# Shaping a Minibinder for a Secreted Protein from Actinomycetes

The target, a secreted protein from Actinomycetes, has this sequence: MRKVTRLRRLGLVSAAVALGLATTPVAAYADGYDTPRSATVDGAGSTYAAGKAAAEQRARAAVLAVGHDCTPGQYDTFLTYMSPGGGTWVFRSTHQAMCVD

The starting design is a minibinder of 92 residues: EIDILAIIVESDSGDDGWEVTIDGGEKVKIPYDLFNLEVKQLSENEFELVGSGDVEIKLNGKERDLTAFVRQRMKVDEENDKAKKEVWIKLV

A model of the two together, with the target as the first chain:
């Protein structure tokens, strides 16, 4: 049941990303953004925000390595590890976007 | 038979272990690397580390082999990119 709760939290983060990096306000993008691409990547940082940003940035980079012109898309990002001292935060992020072939 | 409960509310001390004050005022250090802790998300900004490990500590000049049960909660303040921790440790 805790795993379901984590998916809910990721959904809330994705909702904030959707508002800022929205899954296609379709009117904002021309034709050609028709290829769905995704990537799941881990990232780490010395703070919560740094770790989260690292995972999302790396997931975006992985998507852009193939489909270099893509919508902002969405992120599904969750914490997978944190050190008890608070100096290491590891996240896993799945990024999904629509790209030009 | 030893049943020790320690509660630590600490923000940033102990880069490699928890410092625990035991009943009677004695301080012991419990290294982080003795534990394989699992992370759980409790809420949008709150996480919990839970696990156990075998520790050797000195009580009243005598060494004892005990099992430590650890629960650590982390509350994240995303606006300031900080986290506070509360730690409960039980030694048996």

The target site has three parts. A helix carrying Tyr48 and Ala49 follows the loop residue Thr47. A largely nonpolar strand surface presents Leu79 through Met82, along with Trp89. Between the strands, a loop exposes Pro84 and Gly85.

The binder meets this site mainly with its own strands. Its Val39, Phe47, Leu49, Met74, Val76 and Ala83 cover the nonpolar surface, while its Trp18, Tyr32, Leu37, Gln72 and Lys85 gather around target Pro84. Binder Glu78 and Asp81 lie against the helix.

Every structure and binding outcome described here is computed rather than measured. Each mutant is compared with the parent, meaning the best design so far.

## 1. Glu44 to Asn

Changing the binder's loop residue Glu44 to Asn leaves predicted binding about the same. The glutamate has no lasting contact with the target, and the asparagine only grazes target Tyr48. The negative charge appears dispensable, and the parent is retained.

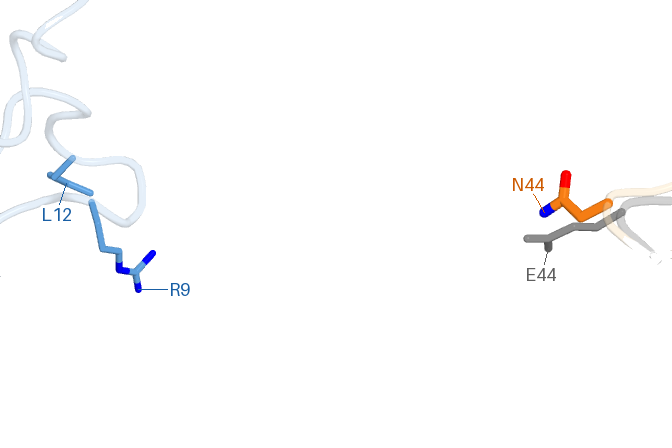
Binder Glu44 to Asn, with the old side chain in gray, the new one in orange, and target Arg9 and Leu12 in blue. The close-ups each come from a single predicted structure, whose polar contacts are dashed; the text goes by what most predictions agree on, which may be fewer bonds.

## 2. Asp81 to Asn

Mutation of Asp81 to Asn, in binder strand 7, is expected to reduce affinity. The aspartate rests against target Thr47 and Ala49, forming hydrogen bonds to Thr47 and the Ala49 backbone. A carboxylate suits the exposed backbone NH groups at the start of a helix, so a neutral amide may be a poorer partner. The mutant cannot be placed reliably, however, so its contacts are unknown.

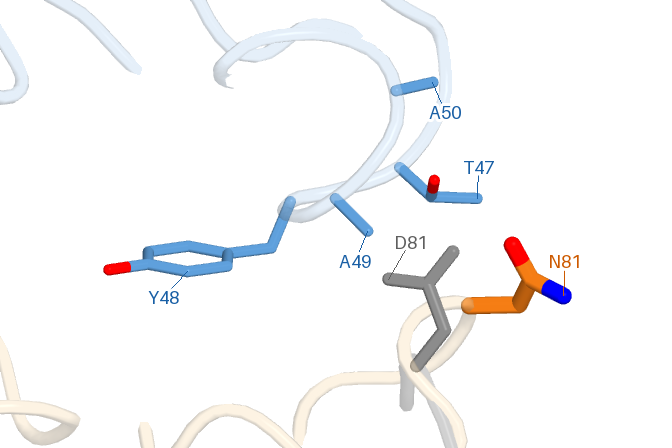
Asp81 to Asn, overlaid on the parent's pose, with target Thr47, Tyr48, Ala49 and Ala50.

## 3. Gln72 to Val

Predicted binding is weaker when Gln72, in binder strand 6, becomes Val. Glutamine touches target Pro84 and hydrogen bonds to its backbone, whereas the short, nonpolar valine does neither. The binder shifts, and its Leu49 also leaves Pro84. Binder Val39 gains contact with target Tyr81, and binder Lys85 bonds to the backbone of target Gly85, but these gains apparently fail to compensate.

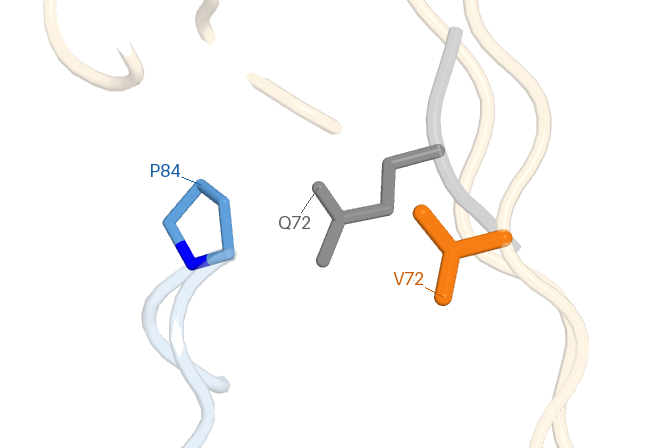
Gln72 to Val beside target Pro84.

## 4. Gln41 to Ile

The calculation disfavors Gln41 to Ile, in binder strand 4. The glutamine makes no persistent contact with the target, and the mutant's placement is uncertain. The contacts therefore do not explain this result.

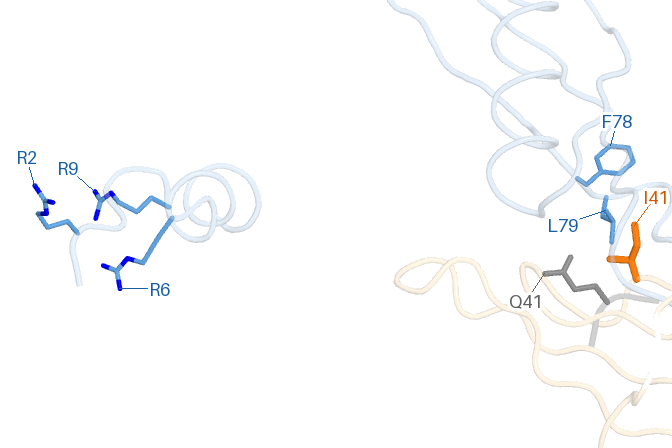
Gln41 to Ile with target Arg2, Arg6, Arg9, Phe78 and Leu79.

## 5. Gln72 to Tyr

Gln72 to Tyr, in binder strand 6, is computed to be strongly unfavorable. No dependable arrangement of the complex emerges. The large, rigid ring plausibly cannot fit beside target Pro84 while reproducing glutamine's hydrogen bond to the backbone.

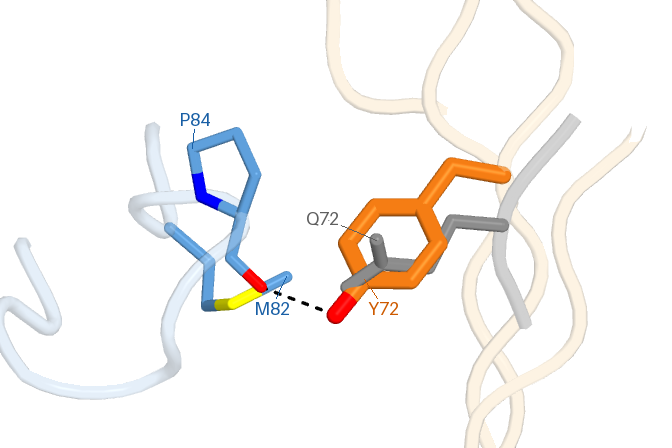
Gln72 to Tyr near target Met82 and Pro84.

## 6. Asp81 to Ala

Trimming binder Asp81 to Ala weakens predicted binding. A methyl group cannot make the aspartate's hydrogen bonds to target Thr47 and the Ala49 backbone, and the mutant's binding geometry is unresolved. Together with the asparagine result, this suggests that the carboxylate itself matters.

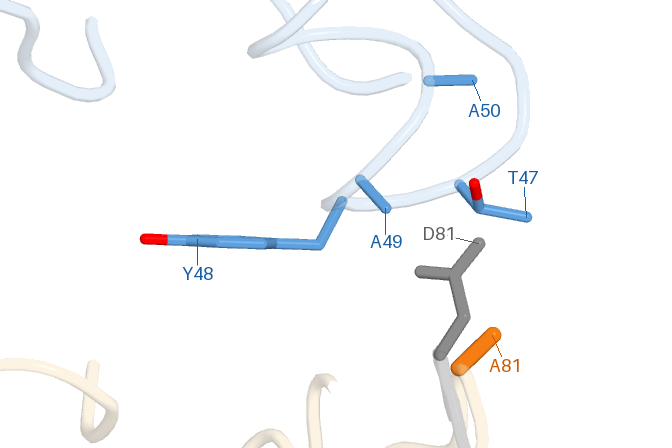
Asp81 to Ala with target Thr47, Tyr48, Ala49 and Ala50.

## 7. Met74 to Gln

In binder strand 6, Met74 to Gln is expected to reduce affinity. Methionine lies against target Met82 and Trp89. Glutamine is similar in length, but its amide is costly to bury without hydrogen bonding partners. Polarity is thus the likely problem, although the modelled complex is too uncertain to confirm it.

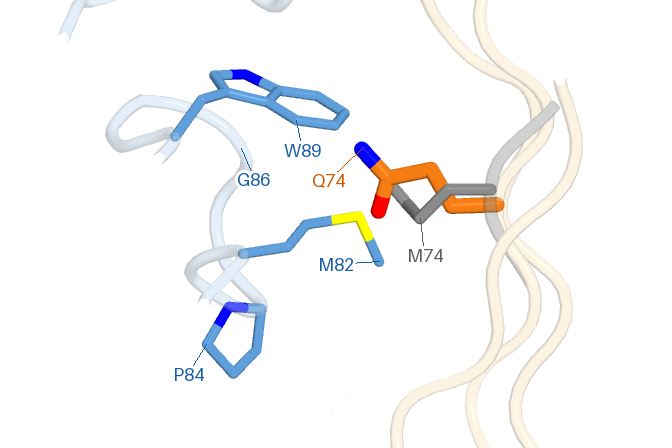
Met74 to Gln among target Met82, Pro84, Gly86 and Trp89.

## 8. Glu78 to Asp

Shortening the binder's loop residue Glu78 to Asp is disfavored by the calculation. Glutamate leans on target Tyr48, while aspartate has no stable target contact. Binder Met74 also loses touch with target Trp89. Because the charge is conserved, the shorter reach is the probable cause.

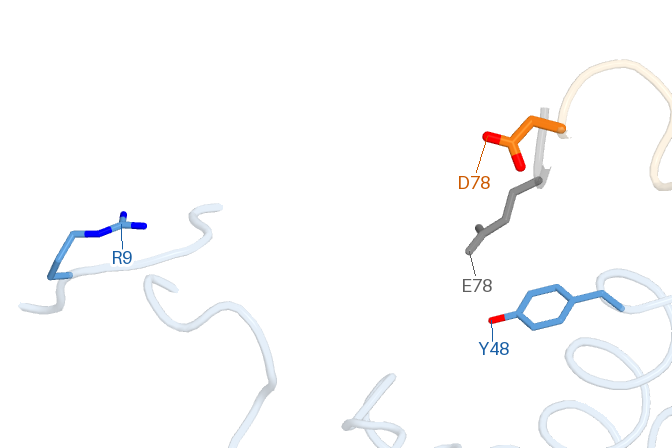
Glu78 to Asp with target Arg9 and Tyr48.

## 9. Ile4 to Gly

Ile4 to Gly, in binder strand 1, has little effect on predicted binding. Neither residue engages the target, which may explain why so drastic a truncation is tolerated. The starting design is still the parent.

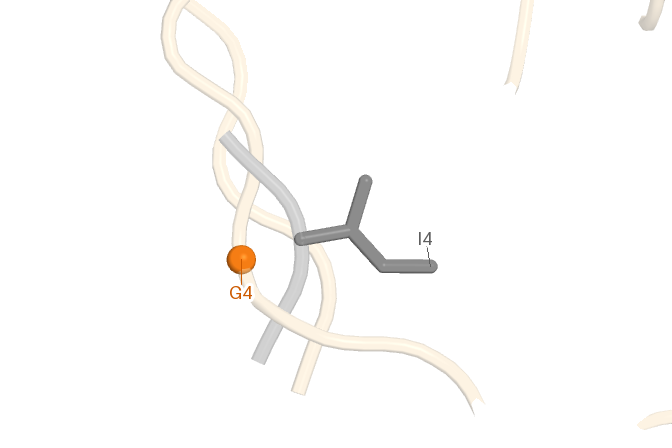
Ile4 to Gly, with no target residue near enough to draw.

## 10. Val39 to Leu

Predicted binding is much stronger with Val39 to Leu, in binder strand 4. Valine touches only target Thr80, whereas leucine lies along Leu79, Thr80, Tyr81 and Met82. Elsewhere, binder Glu78 gains a salt bridge with target Lys52.

Leucine branches one carbon farther from the backbone than valine does. That reach probably lets it fill space against the target strand and bury more nonpolar surface. This mutant becomes the parent.

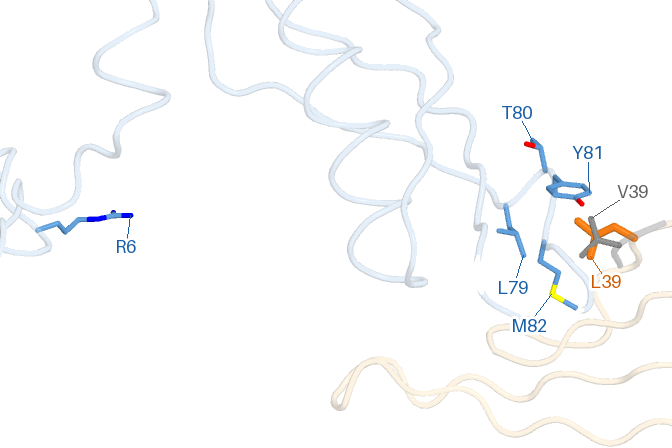
Val39 to Leu with target Arg6, Leu79, Thr80, Tyr81 and Met82.

## 11. Leu37 to Ile

Converting Leu37 to Ile, in a binder loop, is expected to reduce affinity greatly. Leucine sits against target Pro84, but isoleucine finds no consistent partner. Although binder Leu34 now meets Pro84, binder Gln72 stops nestling against it, and binder Leu39 and Phe47 both lose target Met82.

The two side chains are isomers, so shape is the likely cause. Branching next to the backbone may disturb the loop and the neighboring interface.

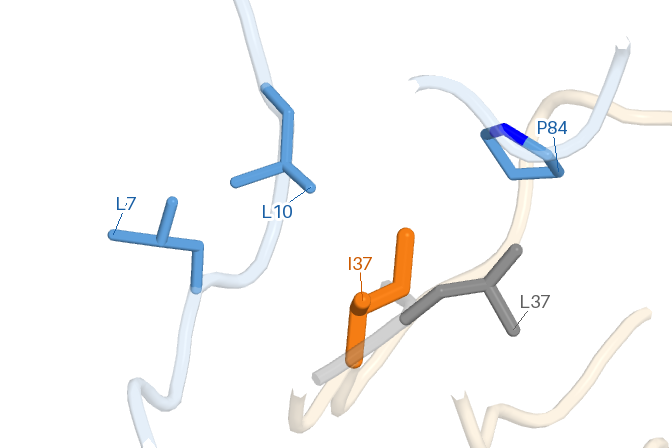
Leu37 to Ile, with the parent overlaid on the mutant's pose, near target Leu7, Leu10 and Pro84.

## 12. Glu78 to Phe

The calculation is roughly indifferent to binder Glu78 to Phe. The aromatic ring keeps the contact with target Tyr48 but gives up the salt bridge to target Lys52. Given the earlier aspartate result, reaching Tyr48 seems more important than carrying a charge. The parent keeps Glu78.

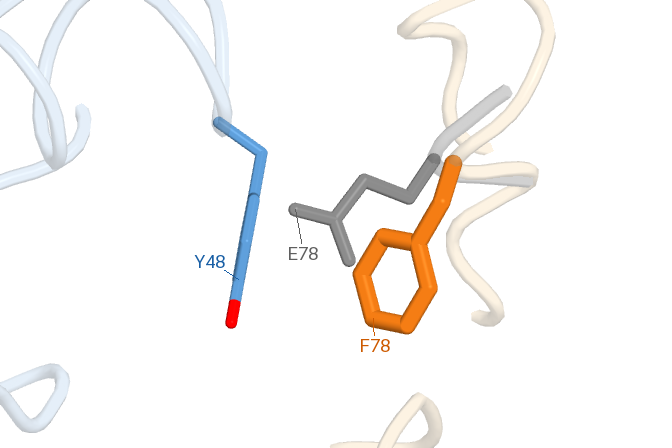
Glu78 to Phe beside target Tyr48, with the parent overlaid on the mutant's pose.

## 13. Ile30 to Leu

Expected affinity is essentially unchanged by Ile30 to Leu, in binder strand 3. Neither isomer holds a contact with the target, so branching presumably matters less here than at position 37. The mutation is not carried forward.

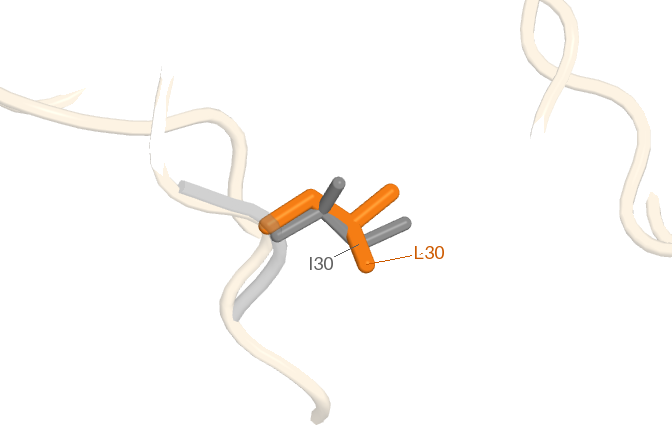
Ile30 to Leu, with the parent overlaid on the mutant's pose and no target residue in range.

## 14. Lys40 to Arg

Lys40 to Arg, in binder strand 4, is computed to be about neutral. Neither side chain settles against the target. Neighbors in a strand usually point in opposite directions, so this one probably faces away from the surface that binder Leu39 covers. Lysine stays.

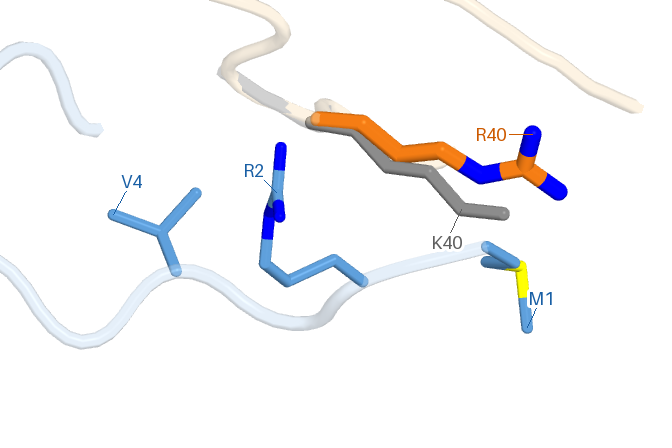
Lys40 to Arg with target Met1, Arg2 and Val4, the parent overlaid on the mutant's pose.

## 15. Gln72 to His

With binder Gln72 changed to His, predicted binding remains about level. Histidine preserves both the contact with target Pro84 and the hydrogen bond to its backbone, although binder Leu37 loses that proline. Like glutamine, histidine offers a side-chain NH at moderate reach, which may be why it is tolerated where valine and tyrosine are not. The parent retains Gln72.

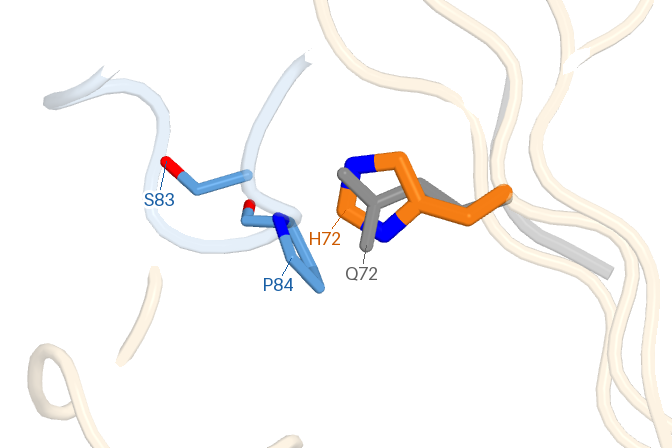
Gln72 to His beside target Ser83 and Pro84.

## 16. Met74 to Val

Met74 to Val, in binder strand 6, is expected to enhance affinity. Valine keeps the contact with target Met82 and gives up the one with Trp89, so contacts alone do not explain the gain. Valine favors strand geometry and has less flexibility to lose on binding, and either property could help. Unlike glutamine, it also keeps the position nonpolar. This mutant, which also carries Leu39, becomes the parent.

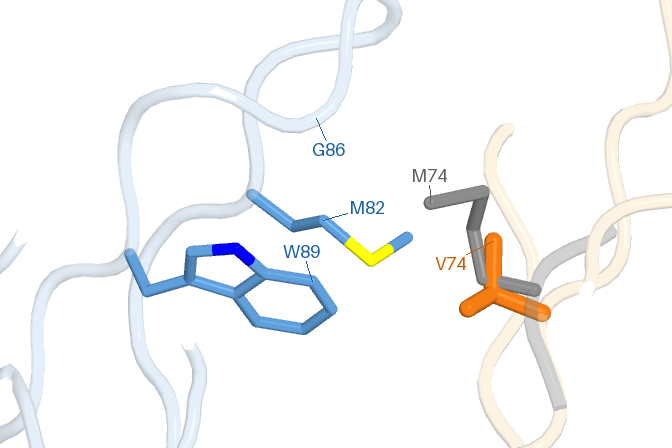
Met74 to Val with target Met82, Gly86 and Trp89.

## 17. Glu19 to Leu

The calculation neither favors nor disfavors Glu19 to Leu, in binder strand 2. Although the adjacent Trp18 touches target Pro84, neither residue at position 19 joins the interface. The parent is unchanged.

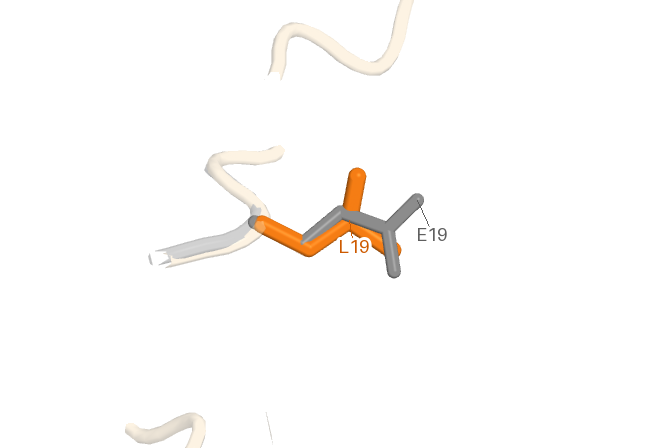
Glu19 to Leu, with the parent overlaid on the mutant's pose and no target residue close by.

## 18. Lys85 to Pro

Predicted binding hardly moves with Lys85 to Pro, in binder strand 7. Lysine's hydrogen bond to the backbone of target Pro84 disappears, and proline supplies no replacement contact. That bond apparently contributes little, perhaps because a flexible lysine is served about as well by water. The mutation is not adopted.

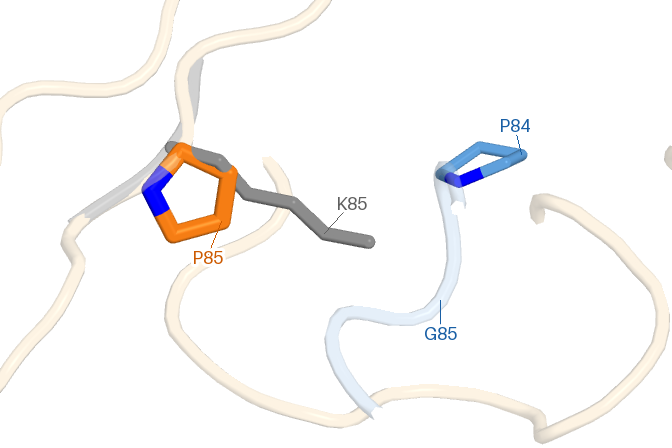
Lys85 to Pro near target Pro84 and Gly85.

## 19. Val92 to Gln

At the binder's C terminus, in strand 7, Val92 to Gln leaves expected affinity much as it was. Neither side chain has a sustained interaction with the target, and the parent stands.

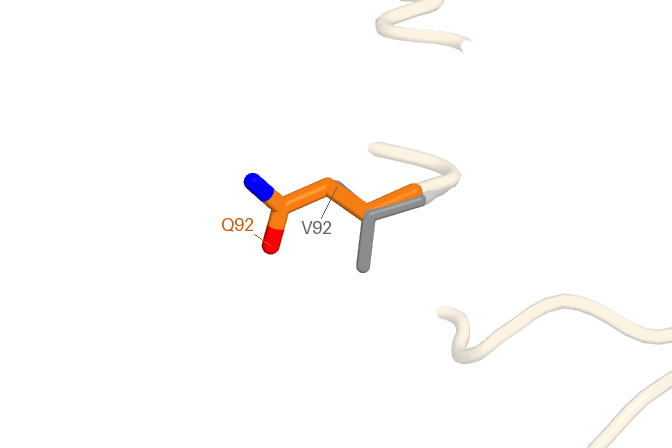
Val92 to Gln, with no target residue close enough to show.

## The resulting design

The best design carries Val39 to Leu and Met74 to Val. Its predicted binding is much stronger than that of the starting design, and its interface is modelled with confidence.

Its sequence is: EIDILAIIVESDSGDDGWEVTIDGGEKVKIPYDLFNLELKQLSENEFELVGSGDVEIKLNGKERDLTAFVRQRVKVDEENDKAKKEVWIKLV

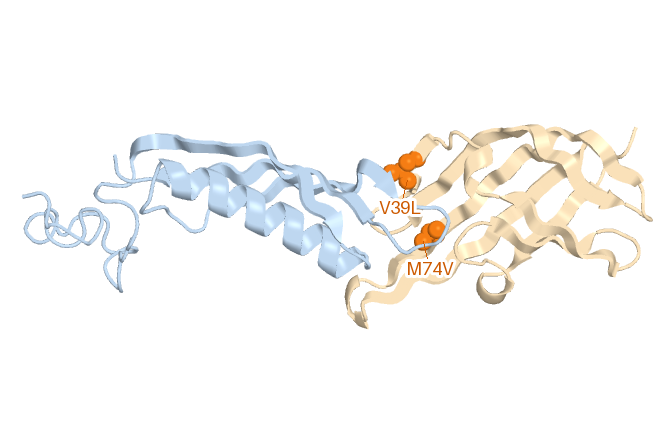
The whole final complex, with the target in pale blue, the binder in pale orange, and binder Leu39 and Val74 as orange spheres.

## What this target wants from a binder

The predictions favor well-fitted nonpolar side chains against the target's strands. Leucine at binder position 39 spans target Leu79 through Met82, and a compact valine at position 74 meets Met82. Binder Phe47, Leu49, Val76 and Ala83 complete this surface, extending it to target Tyr48 and Trp89, although no mutation tests them.

Around target Pro84, the calculation favors leucine at binder position 37 and a medium-sized hydrogen bond donor, glutamine or histidine, at position 72. The untested binder Trp18 and Tyr32 also enclose the proline. At the target helix, it favors aspartate at binder position 81 and, at position 78, a side chain that reaches target Tyr48, such as glutamate or phenylalanine.

The predictions argue against isoleucine at binder positions 37 and 41, valine or tyrosine at 72, glutamine at 74, aspartate at 78, and loss of the carboxylate at 81. The hydrogen bond from binder Lys85 appears optional, and most mutations outside the interface leave predicted binding unchanged.